# Designing a minibinder against FAD assembly factor SdhE

The target is FAD assembly factor SdhE from Rhodospirillales.

Target sequence: MAESLDIRRKRLKLLSHQRGMLETSLLLRAFAERFLPDLNADGLDRYEAVVDALDNDLMDWIVGKTPPPAHIDPGIIEIIKNIRNET

Starting binder: MEKEELRRRFKAIVRMAARLFRRIVRSASNEKEIESKADFTIQLFRANFKREVDEHSDEESEEEYKKMFEEAMKQMKKEAKTKLKEREERLEQ

The two are predicted to dock like this:
């Protein structure tokens, strides 16, 4: 069954909330609320890769301990870093 | 002074985008990869620009910043393609 972009955005938003680490949940929720409405299918693919990442890896990228791997879009990570600095 | 804060935010967005475009050029193998990564970067930074600048501008400033943003993105994409072509020419020599 083909998933519409709207249904996909809702699913990714839900998955952004369902994380074991509070900080990654808050950061991904903020990203999802602000940006998912403006992303096309390719953009949602790129965000889904971030959602699929382990919390510890994601935090390592966000704090700058390790660079994100090639399959993780660096622009998404940079925006999440910016969101984190707003707090 | 709201106008000075908007100018600072706009400059920060453009600088961050420019940094990512340089990364795209360094890592890209071909023009298709440049196009794909550039289009997504522009999509992200347009959303970021909307949130950080557009929503805080008066009507007159809004159109001016939007025009400046779109021109900056267009130029960065053009430069990225040019730099890839120059790199390919050097490697073929």
């Amino acid at each position: 069954m083909a998933e519409s972009l709207d249904i996909r955005r809702k699913r990714l938003k839900l998955l952004s909330h369902q994380r074991g680490m509070l900080e990654t949940s808050l950061l991904l929720r903020a990203f999802a609320e602000r940006f998912l409405p403006d992303l096309n299918a390719d953009g949602l693919d790129r965000y889904e890769a971030v959602v699929d990442a382990l919390d510890n890896d994601l935090m390592d990228w966000i704090v700058g301990k390790t660079p994100p791997p090639a399959h993780i879009d660096p622009g998404i990570i940079e925006i999440i870093k910016n969101i984190r600095n707003e707090t | 002074m709201e106008k000075e804060e908007l100018r600072r935010r706009f400059k920060a967005i453009v600088r961050m985008a420019a940094r990512l475009f340089r990364r795209i050029v360094r890592s890209a193998s071909n023009e298709k990869e440049i196009e794909s990564k550039a289009d997504f970067t522009i999509q992200l930074f347009r959303a970021n620009f909307k949130r950080e600048v557009d929503e805080h501008s008066d009507e007159e400033s809004e159109e001016e910043y939007k025009k400046m943003f779109e021109e900056a993105m267009k130029q960065m994409k053009k430069e990225a393609k040019t730099k890839l072509k120059e790199r390919e020419e050097r490697l073929e020599q």

All structures and outcomes below are predictions from a structural model, and none has been verified by measurement.

## Design 1: Ser36Glu and Phe40Ser

Following Ser36Glu and Phe40Ser in the binder, predicted binding to the target is reduced. Originally, Ser36 in helix 2 hydrogen-bonds to the target's Arg46, while Phe40 lies against target residues Gly43, Arg46, Asp73 and Ile76. The mutant cannot be placed reliably on the target. Serine offers little of the ring's nonpolar surface, a plausible cause, but the two effects cannot be separated. The starting binder remains the incumbent, or best design so far.

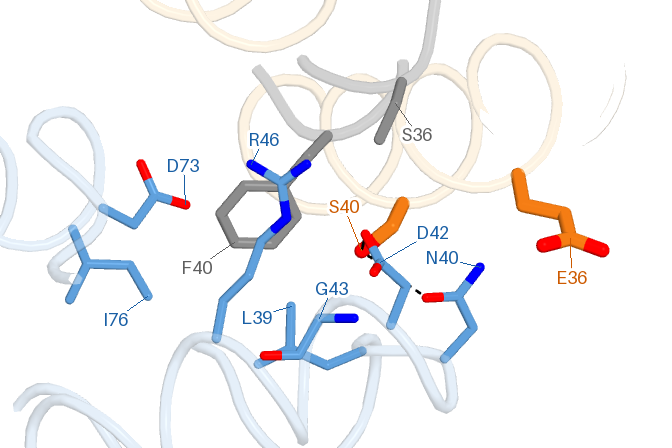
Phe40Ser and Ser36Glu near target Gly43, Arg46, Asp73 and Ile76, with old side chains in gray, new ones in orange and target residues in blue. Throughout, dashed lines are the polar contacts of just the one model drawn; only those that persist from model to model count as bonds in the text.

## Design 2: Met16Arg

The predicted binding verdict for Met16Arg is steady. Met16, in helix 1, only grazes the target's Glu78, and the arginine rests against the target's Asn82 instead. Its positive charge finds no salt bridge here, which may explain why little changes. The mutation is not kept.

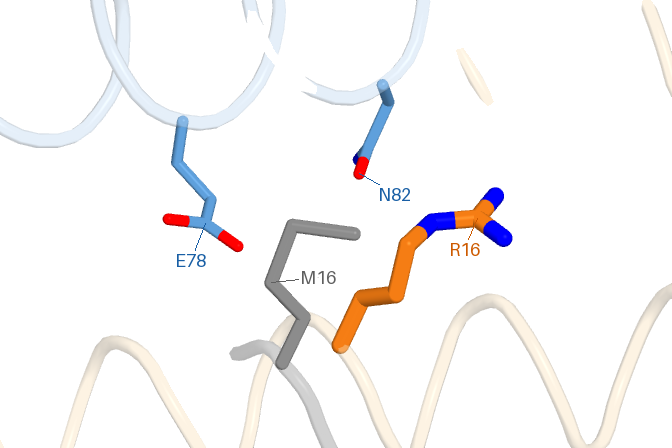
Met16Arg beside target Glu78 and Asn82.

## Design 3: Met16Arg and Ala17Leu

For the Met16Arg and Ala17Leu variant, predicted affinity rises relative to the incumbent. Arg16 now forms a salt bridge with target Glu78 and a hydrogen bond to target Asn82. The binder's Phe40 and Leu44 pick up target Leu39 and Phe35, respectively. Meanwhile, its Leu20 leaves target Gly75, and its Gln43 loses target Leu39 and a hydrogen bond to the target's Asn40 backbone.

Neither residue at position 17 makes lasting contact with the target. Since Met16Arg alone changes little, leucine probably helps indirectly, perhaps by adjusting how the binder's helices sit. Both mutations are carried forward.

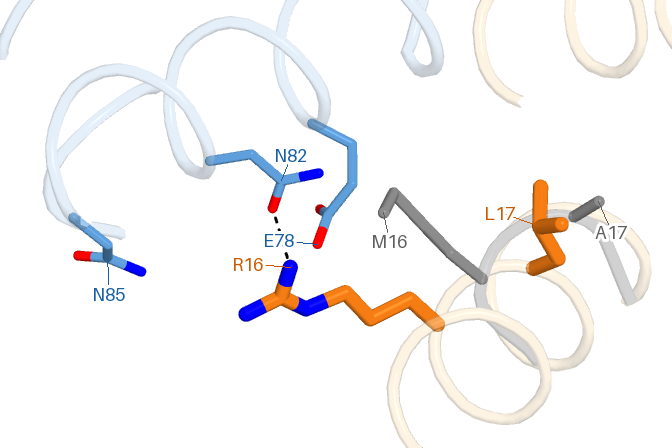
Met16Arg and Ala17Leu with target Glu78, Asn82 and Asn85.

## Design 4: Arg23Lys and Asn48Ala

As far as modelled binding goes, Arg23Lys with Asn48Ala is highly detrimental. In the incumbent, Arg23 in helix 1 brushes target Pro68, and Asn48 in helix 2 sits against target Ile79. No dependable complex emerges for the mutant. Lysine preserves the charge, whereas alanine removes an amide and some bulk, but either change could be responsible. Both are dropped.

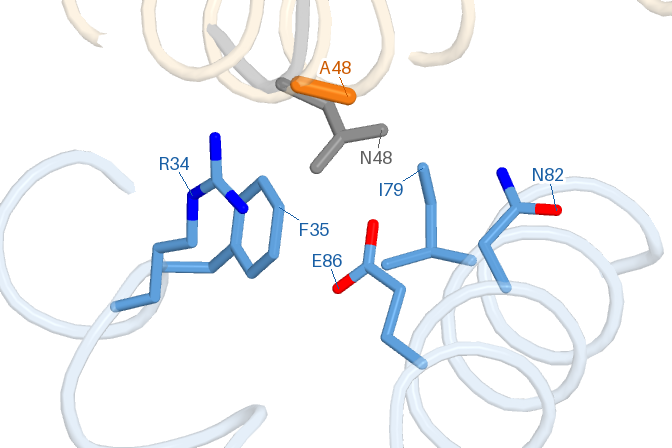
Asn48Ala near target Arg34, Phe35 and Ile79.

## Design 5: Asn48Leu

Following Asn48Leu, computed binding is reduced. Leucine touches target Ile79 just as asparagine does, so that contact does not explain the decline. The site may prefer a polar amide, which can hydrogen-bond where leucine cannot. Asn48 stays.

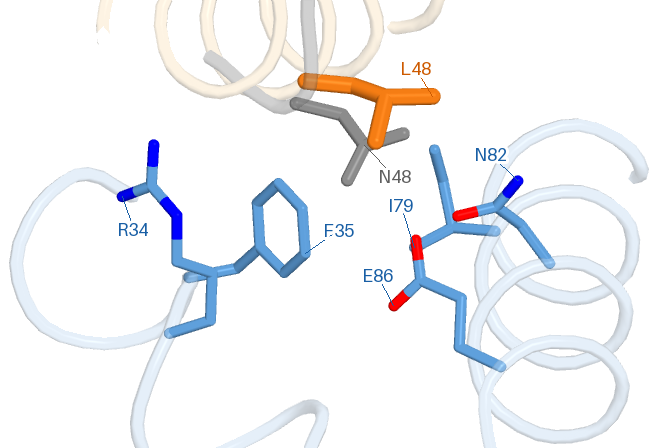
Asn48Leu among target Arg34, Phe35, Ile79 and Asn82.

## Design 6: Phe40Leu and Gln43Phe

The predicted verdict for Phe40Leu with Gln43Phe is much worsened binding. The incumbent's Phe40 nestles among target Leu39, Gly43, Arg46, Asp73 and Ile76, and its Gln43 hydrogen-bonds to the backbone of target Asp38. The mutant's position on the target is uncertain. Leucine lacks the flat ring and phenylalanine cannot make that hydrogen bond, so both are suspects, and neither is kept.

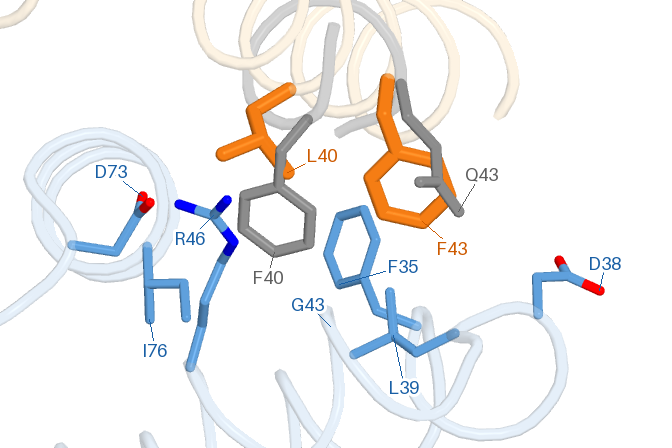
Phe40Leu and Gln43Phe laid onto the earlier design's pose, near target Asp38, Leu39, Arg46 and Ile76.

## Design 7: Phe40Tyr

For the Phe40Tyr variant, predicted affinity falls sharply, and the model no longer settles on a binding mode. This mutation stands alone and adds only a hydroxyl. The likely reading is that the site around target Leu39, Gly43 and Ile76 fits phenylalanine closely, with no room or suitable partner for a polar tip. Phe40 stays.

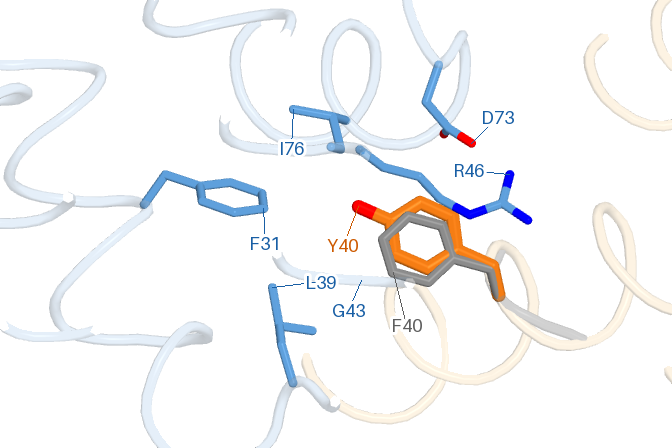
Phe40Tyr laid onto the earlier design's pose, with target Phe31, Leu39, Gly43 and Ile76.

## Design 8: Arg16Ile and Phe40Ile

For predicted binding, Arg16Ile with Phe40Ile is very damaging, and no trustworthy complex results. Isoleucine cannot reproduce Arg16's polar links to target Glu78 and Asn82. At position 40, its branched shape is probably a poor substitute for the ring. The incumbent stands.

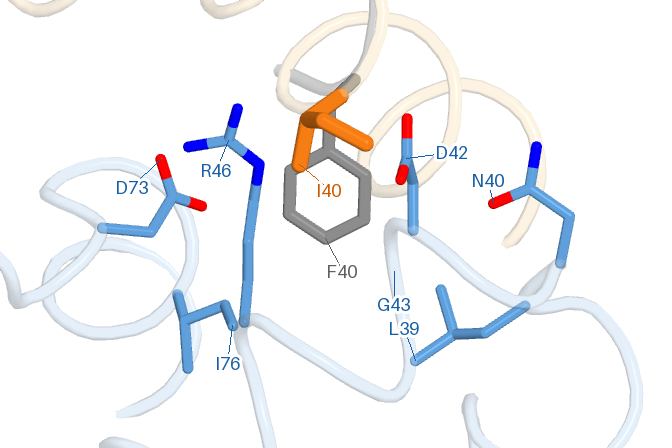
Phe40Ile near target Leu39, Gly43, Arg46 and Ile76.

## Design 9: Arg23Pro

Following Arg23Pro, modelled binding is greatly reduced, with no reliable placement on the target. Arg23's glancing contact with target Pro68 seems too small to account for this. Proline lacks a backbone NH and tends to kink helices, so distortion of helix 1 is a reasonable explanation. The mutation is discarded.

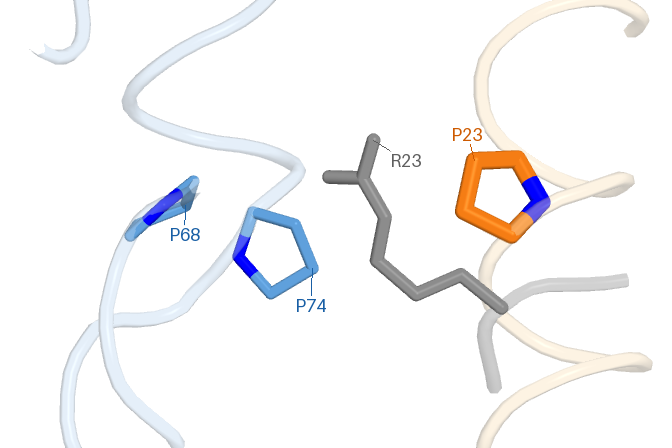
Arg23Pro near target Pro68 and Pro74.

## Design 10: Arg16Tyr and Phe40Ile

The computed verdict for Arg16Tyr with Phe40Ile is far weaker binding. Tyrosine has no positive charge to offer target Glu78, and the ring beside target Ile76 is again missing. The docking is as uncertain as in design 8, which makes the shared Phe40Ile a suspect without clearing either change at position 16. Neither mutation is retained.

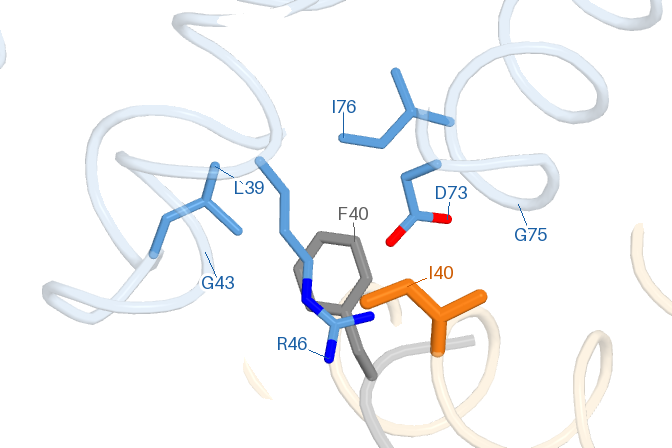
Phe40Ile beside target Leu39, Arg46, Asp73 and Ile76.

## Design 11: Arg16Ile and Lys37Trp

For the Arg16Ile and Lys37Trp variant, expected affinity drops steeply, and no convincing complex forms. Arg16's links to target Glu78 and Asn82 are no longer possible, while a bulky indole replaces a helix 2 lysine that only skims target Arg46. Lost charge pairing or crowding could be at work, even with Phe40 intact. The incumbent is unchanged.

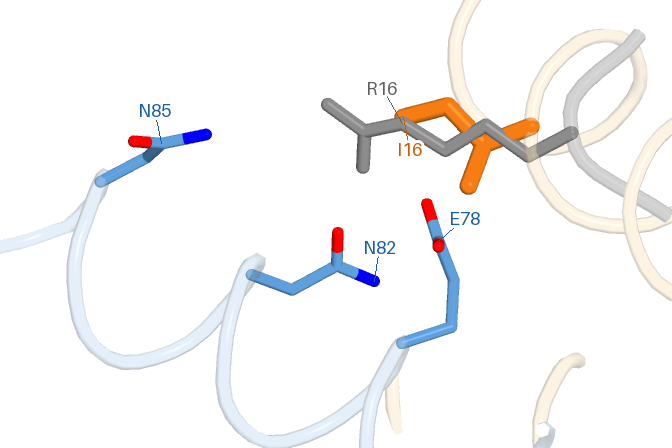
Arg16Ile laid onto the earlier design's pose, near target Glu78, Asn82 and Asn85.

## Design 12: Ser36Asp

As far as predicted binding goes, Ser36Asp is highly beneficial. Serine's hydrogen bond to target Arg46 becomes a salt bridge, and this short acidic side chain appears well placed to meet the positive guanidinium group.

The interface shifts elsewhere too. Binder Lys37 gains target Pro74, binder Thr41 gains target Gly75, and binder Phe45 gains target Asn82. The binder gives up Arg16's hydrogen bond to Asn82 and Leu44's contact with Gly75. The new charge pair may be seating helix 2 more favorably. This design becomes the incumbent.

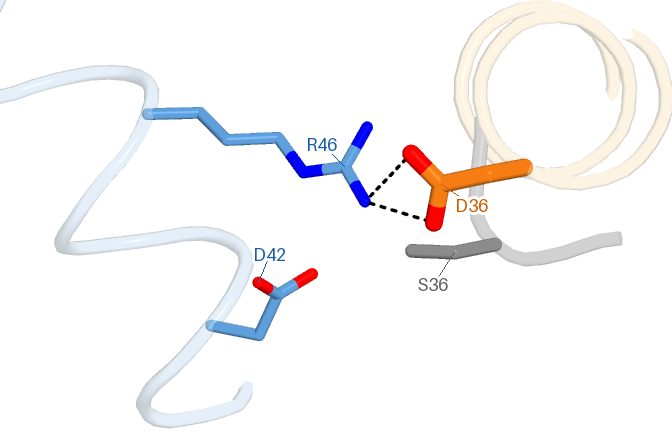
Ser36Asp with target Asp42 and Arg46.

## Design 13: Ala47Ile and Glu70Asp

Following Ala47Ile and Glu70Asp, predicted binding is reduced. Ala47, in helix 2, touches target Phe35, and isoleucine extends this to target Asp38. Binder Leu44 regains target Gly75, but binder Asn48 loses target Ile79. Position 70, in helix 3, stays off the interface. The added bulk may nudge helix 2 out of place, although Glu70Asp could contribute. Both are dropped.

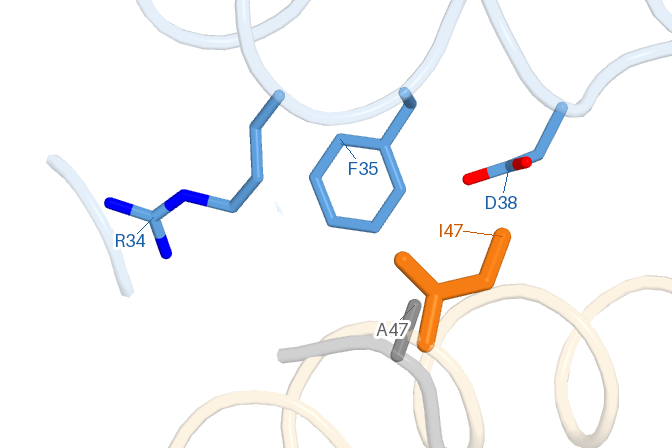
Ala47Ile near target Arg34, Phe35 and Asp38.

## Design 14: Ala47Ile and Glu88Lys

The modelled binding verdict for Ala47Ile with Glu88Lys is much worse. Ile47 again reaches target Asp38 as well as Phe35, and position 88 in helix 3 has no persistent target contact either way. The binder recovers the Arg16 hydrogen bond to target Asn82 and the Leu44 contact with target Gly75, but Phe45 loses Asn82 and Asn48 loses target Ile79. The resemblance to design 13 suggests crowding at position 47, with the charge reversal possibly adding to the cost. Neither is kept.

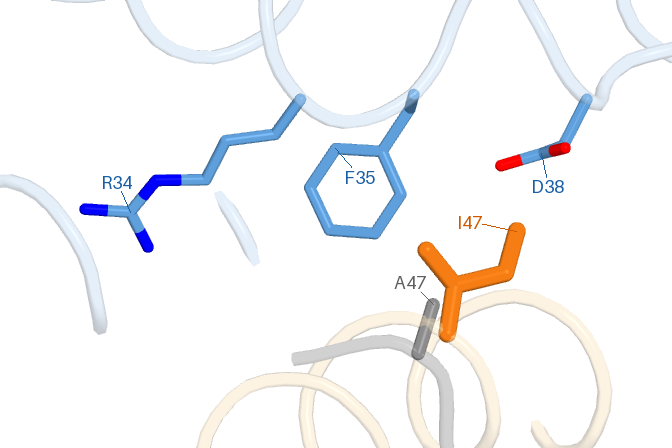
Ala47Ile beside target Phe35 and Asp38.

## Design 15: Arg26Lys and Leu84Glu

For the Arg26Lys and Leu84Glu variant, computed affinity falls a long way. Neither position, in helices 1 and 3 respectively, engages the target before or after. Even so, binder Leu44 trades target Phe31 for Gly75, binder Phe45 leaves target Asn82, and binder Asn48 loses a hydrogen bond to target Arg34, while Arg16 regains its bond to Asn82. The effect looks indirect, and replacing a hydrophobic leucine with a charge might disturb the helical bundle. The incumbent stands.

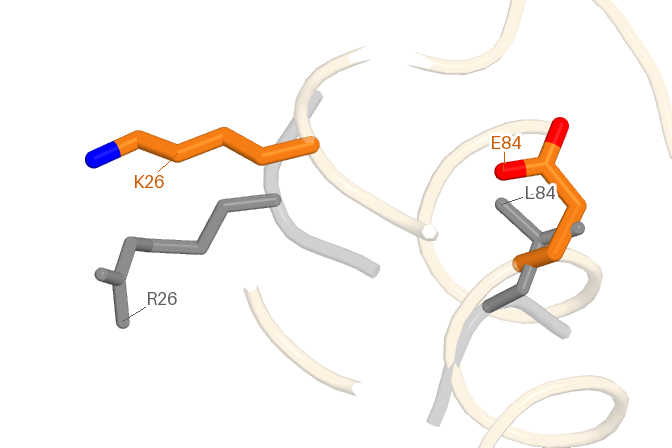
Arg26Lys and Leu84Glu, with no target residue close enough to be drawn.

## Design 16: Glu31Ile and Lys32Ala

In terms of predicted binding, Glu31Ile with Lys32Ala is beneficial. Neither of these helix 2 positions holds a contact with the target in either design, so contacts do not explain the gain. Alanine favors helices and isoleucine could add internal packing, but these are guesses. Both mutations are carried forward.

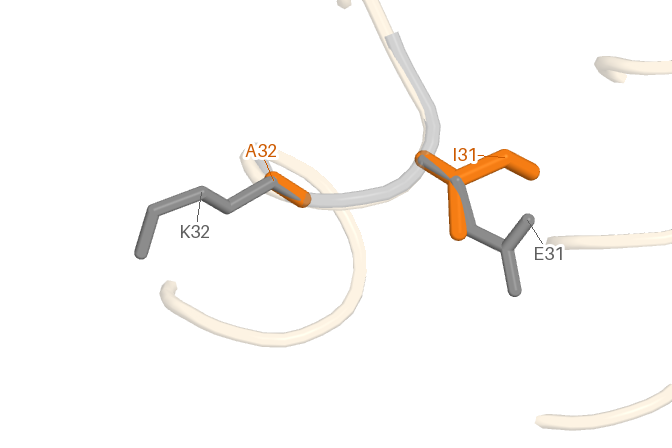
Glu31Ile and Lys32Ala, with no target residue near enough to show.

## Design 17: Arg23Glu and Asp36Glu

Following Arg23Glu and Asp36Glu, expected binding is severely reduced, and the binder has no clear position on the target. In the current incumbent, Arg23 forms a salt bridge with target Glu78 despite the nearby target Lys81. Asp36 pairs with target Arg46 despite the nearby target Asp42. Glu23 would put one acid opposite another, and the longer Glu36 might misplace its charge. Their shares of the loss are unknown, and both are discarded.

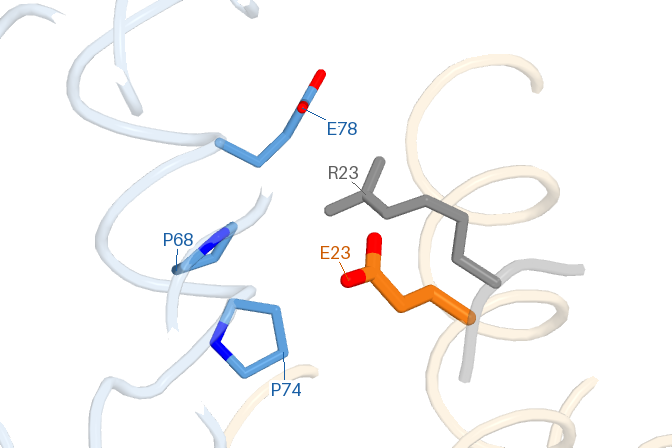
Arg23Glu near target Pro68, Pro74 and Glu78.

## Design 18: Ala47Ile and Ser61Leu

The predicted verdict for Ala47Ile with Ser61Leu is greatly worsened binding. Ile47 once more adds target Asp38 to its Phe35 contact, while position 61 in helix 3 remains outside the interface. Binder Arg16 swaps its salt bridge with target Glu78 for a simple contact with Asn82. Binder Thr41 loses target Gly75, and binder Leu44 moves from target Phe31 to Gly75. Every Ala47Ile design has fared worse, which points to a size limit, although the mutation is never tested alone. The incumbent stays.

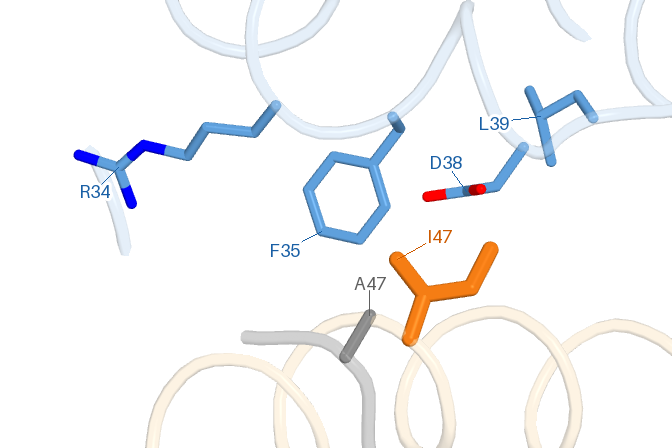
Ala47Ile with target Arg34, Phe35, Asp38 and Leu39.

## Design 19: Leu20Met and Phe45Leu

For the Leu20Met and Phe45Leu variant, predicted affinity falls substantially. Leu20, in helix 1, lies against target Pro74 and Glu78, whereas methionine touches Glu78 and Ile79. Phe45, in helix 2, covers target Glu78, Ile79 and Asn82, but leucine keeps no stable hold on any of them. Binder Arg16 also loses Glu78 and binder Asn48 loses its bond to target Arg34, while Ala47 gains target Asp38. Losing the ring's reach is a plausible cause, though Leu20Met may share the blame. Neither is kept.

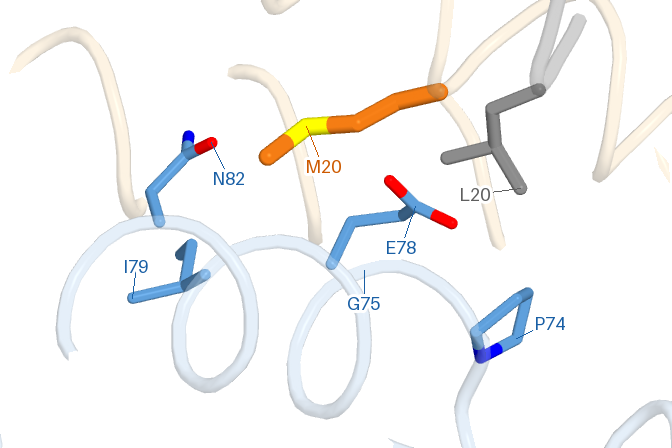
Leu20Met near target Pro74, Glu78 and Ile79.

## The final binder

The best overall is design 16, carrying Met16Arg, Ala17Leu, Glu31Ile, Lys32Ala and Ser36Asp. It is predicted to bind far better than the starting binder, and its interface is modelled with confidence.

Final sequence: MEKEELRRRFKAIVRRLARLFRRIVRSASNIAEIEDKADFTIQLFRANFKREVDEHSDEESEEEYKKMFEEAMKQMKKEAKTKLKEREERLEQ

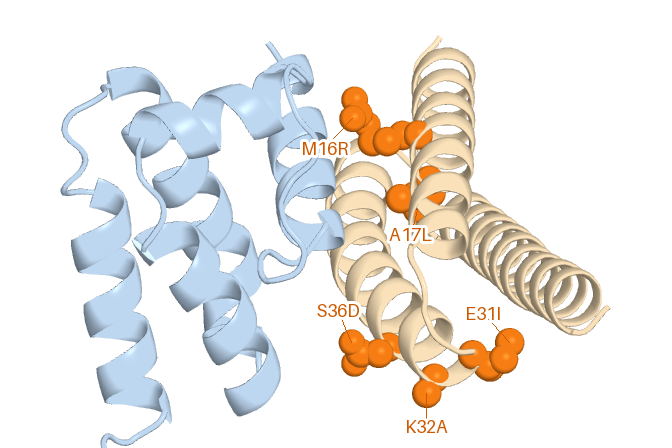
The whole final complex, with the target in pale blue, the binder in pale orange and side chains that differ from the start as orange spheres.

## What SdhE wants from a binder

The predictions favor a hydrophobic center on binder helix 2. Phe40 fits among target Leu39, Gly43, Arg46, Asp73 and Ile76, and even tyrosine is a poor replacement. Leu44 meets target Phe31, Phe35, Ile76 and Ile79, while Phe45 spans target Glu78, Ile79 and Asn82. From helix 1, Leu20 and Ile24 cover target Pro74.

Around that center, they favor matched charges and polar groups. The clearest single gain is Asp36 opposite target Arg46. Arg16 and Arg23 both pair with target Glu78, and Asn48, which hydrogen-bonds to target Arg34 in the final binder, is preferred over leucine. Binder Arg51 also forms a salt bridge with target Glu86, though that position is untested. Away from the interface, the model favors Leu17 alongside Arg16, and Ile31 together with Ala32.

The predictions argue against replacing Phe40 or putting proline at position 23. With less certainty, because these changes come only in pairs, they also discourage bulk at position 47, a smaller residue at 45, glutamate at 23 or 36, and a charge in place of Leu84.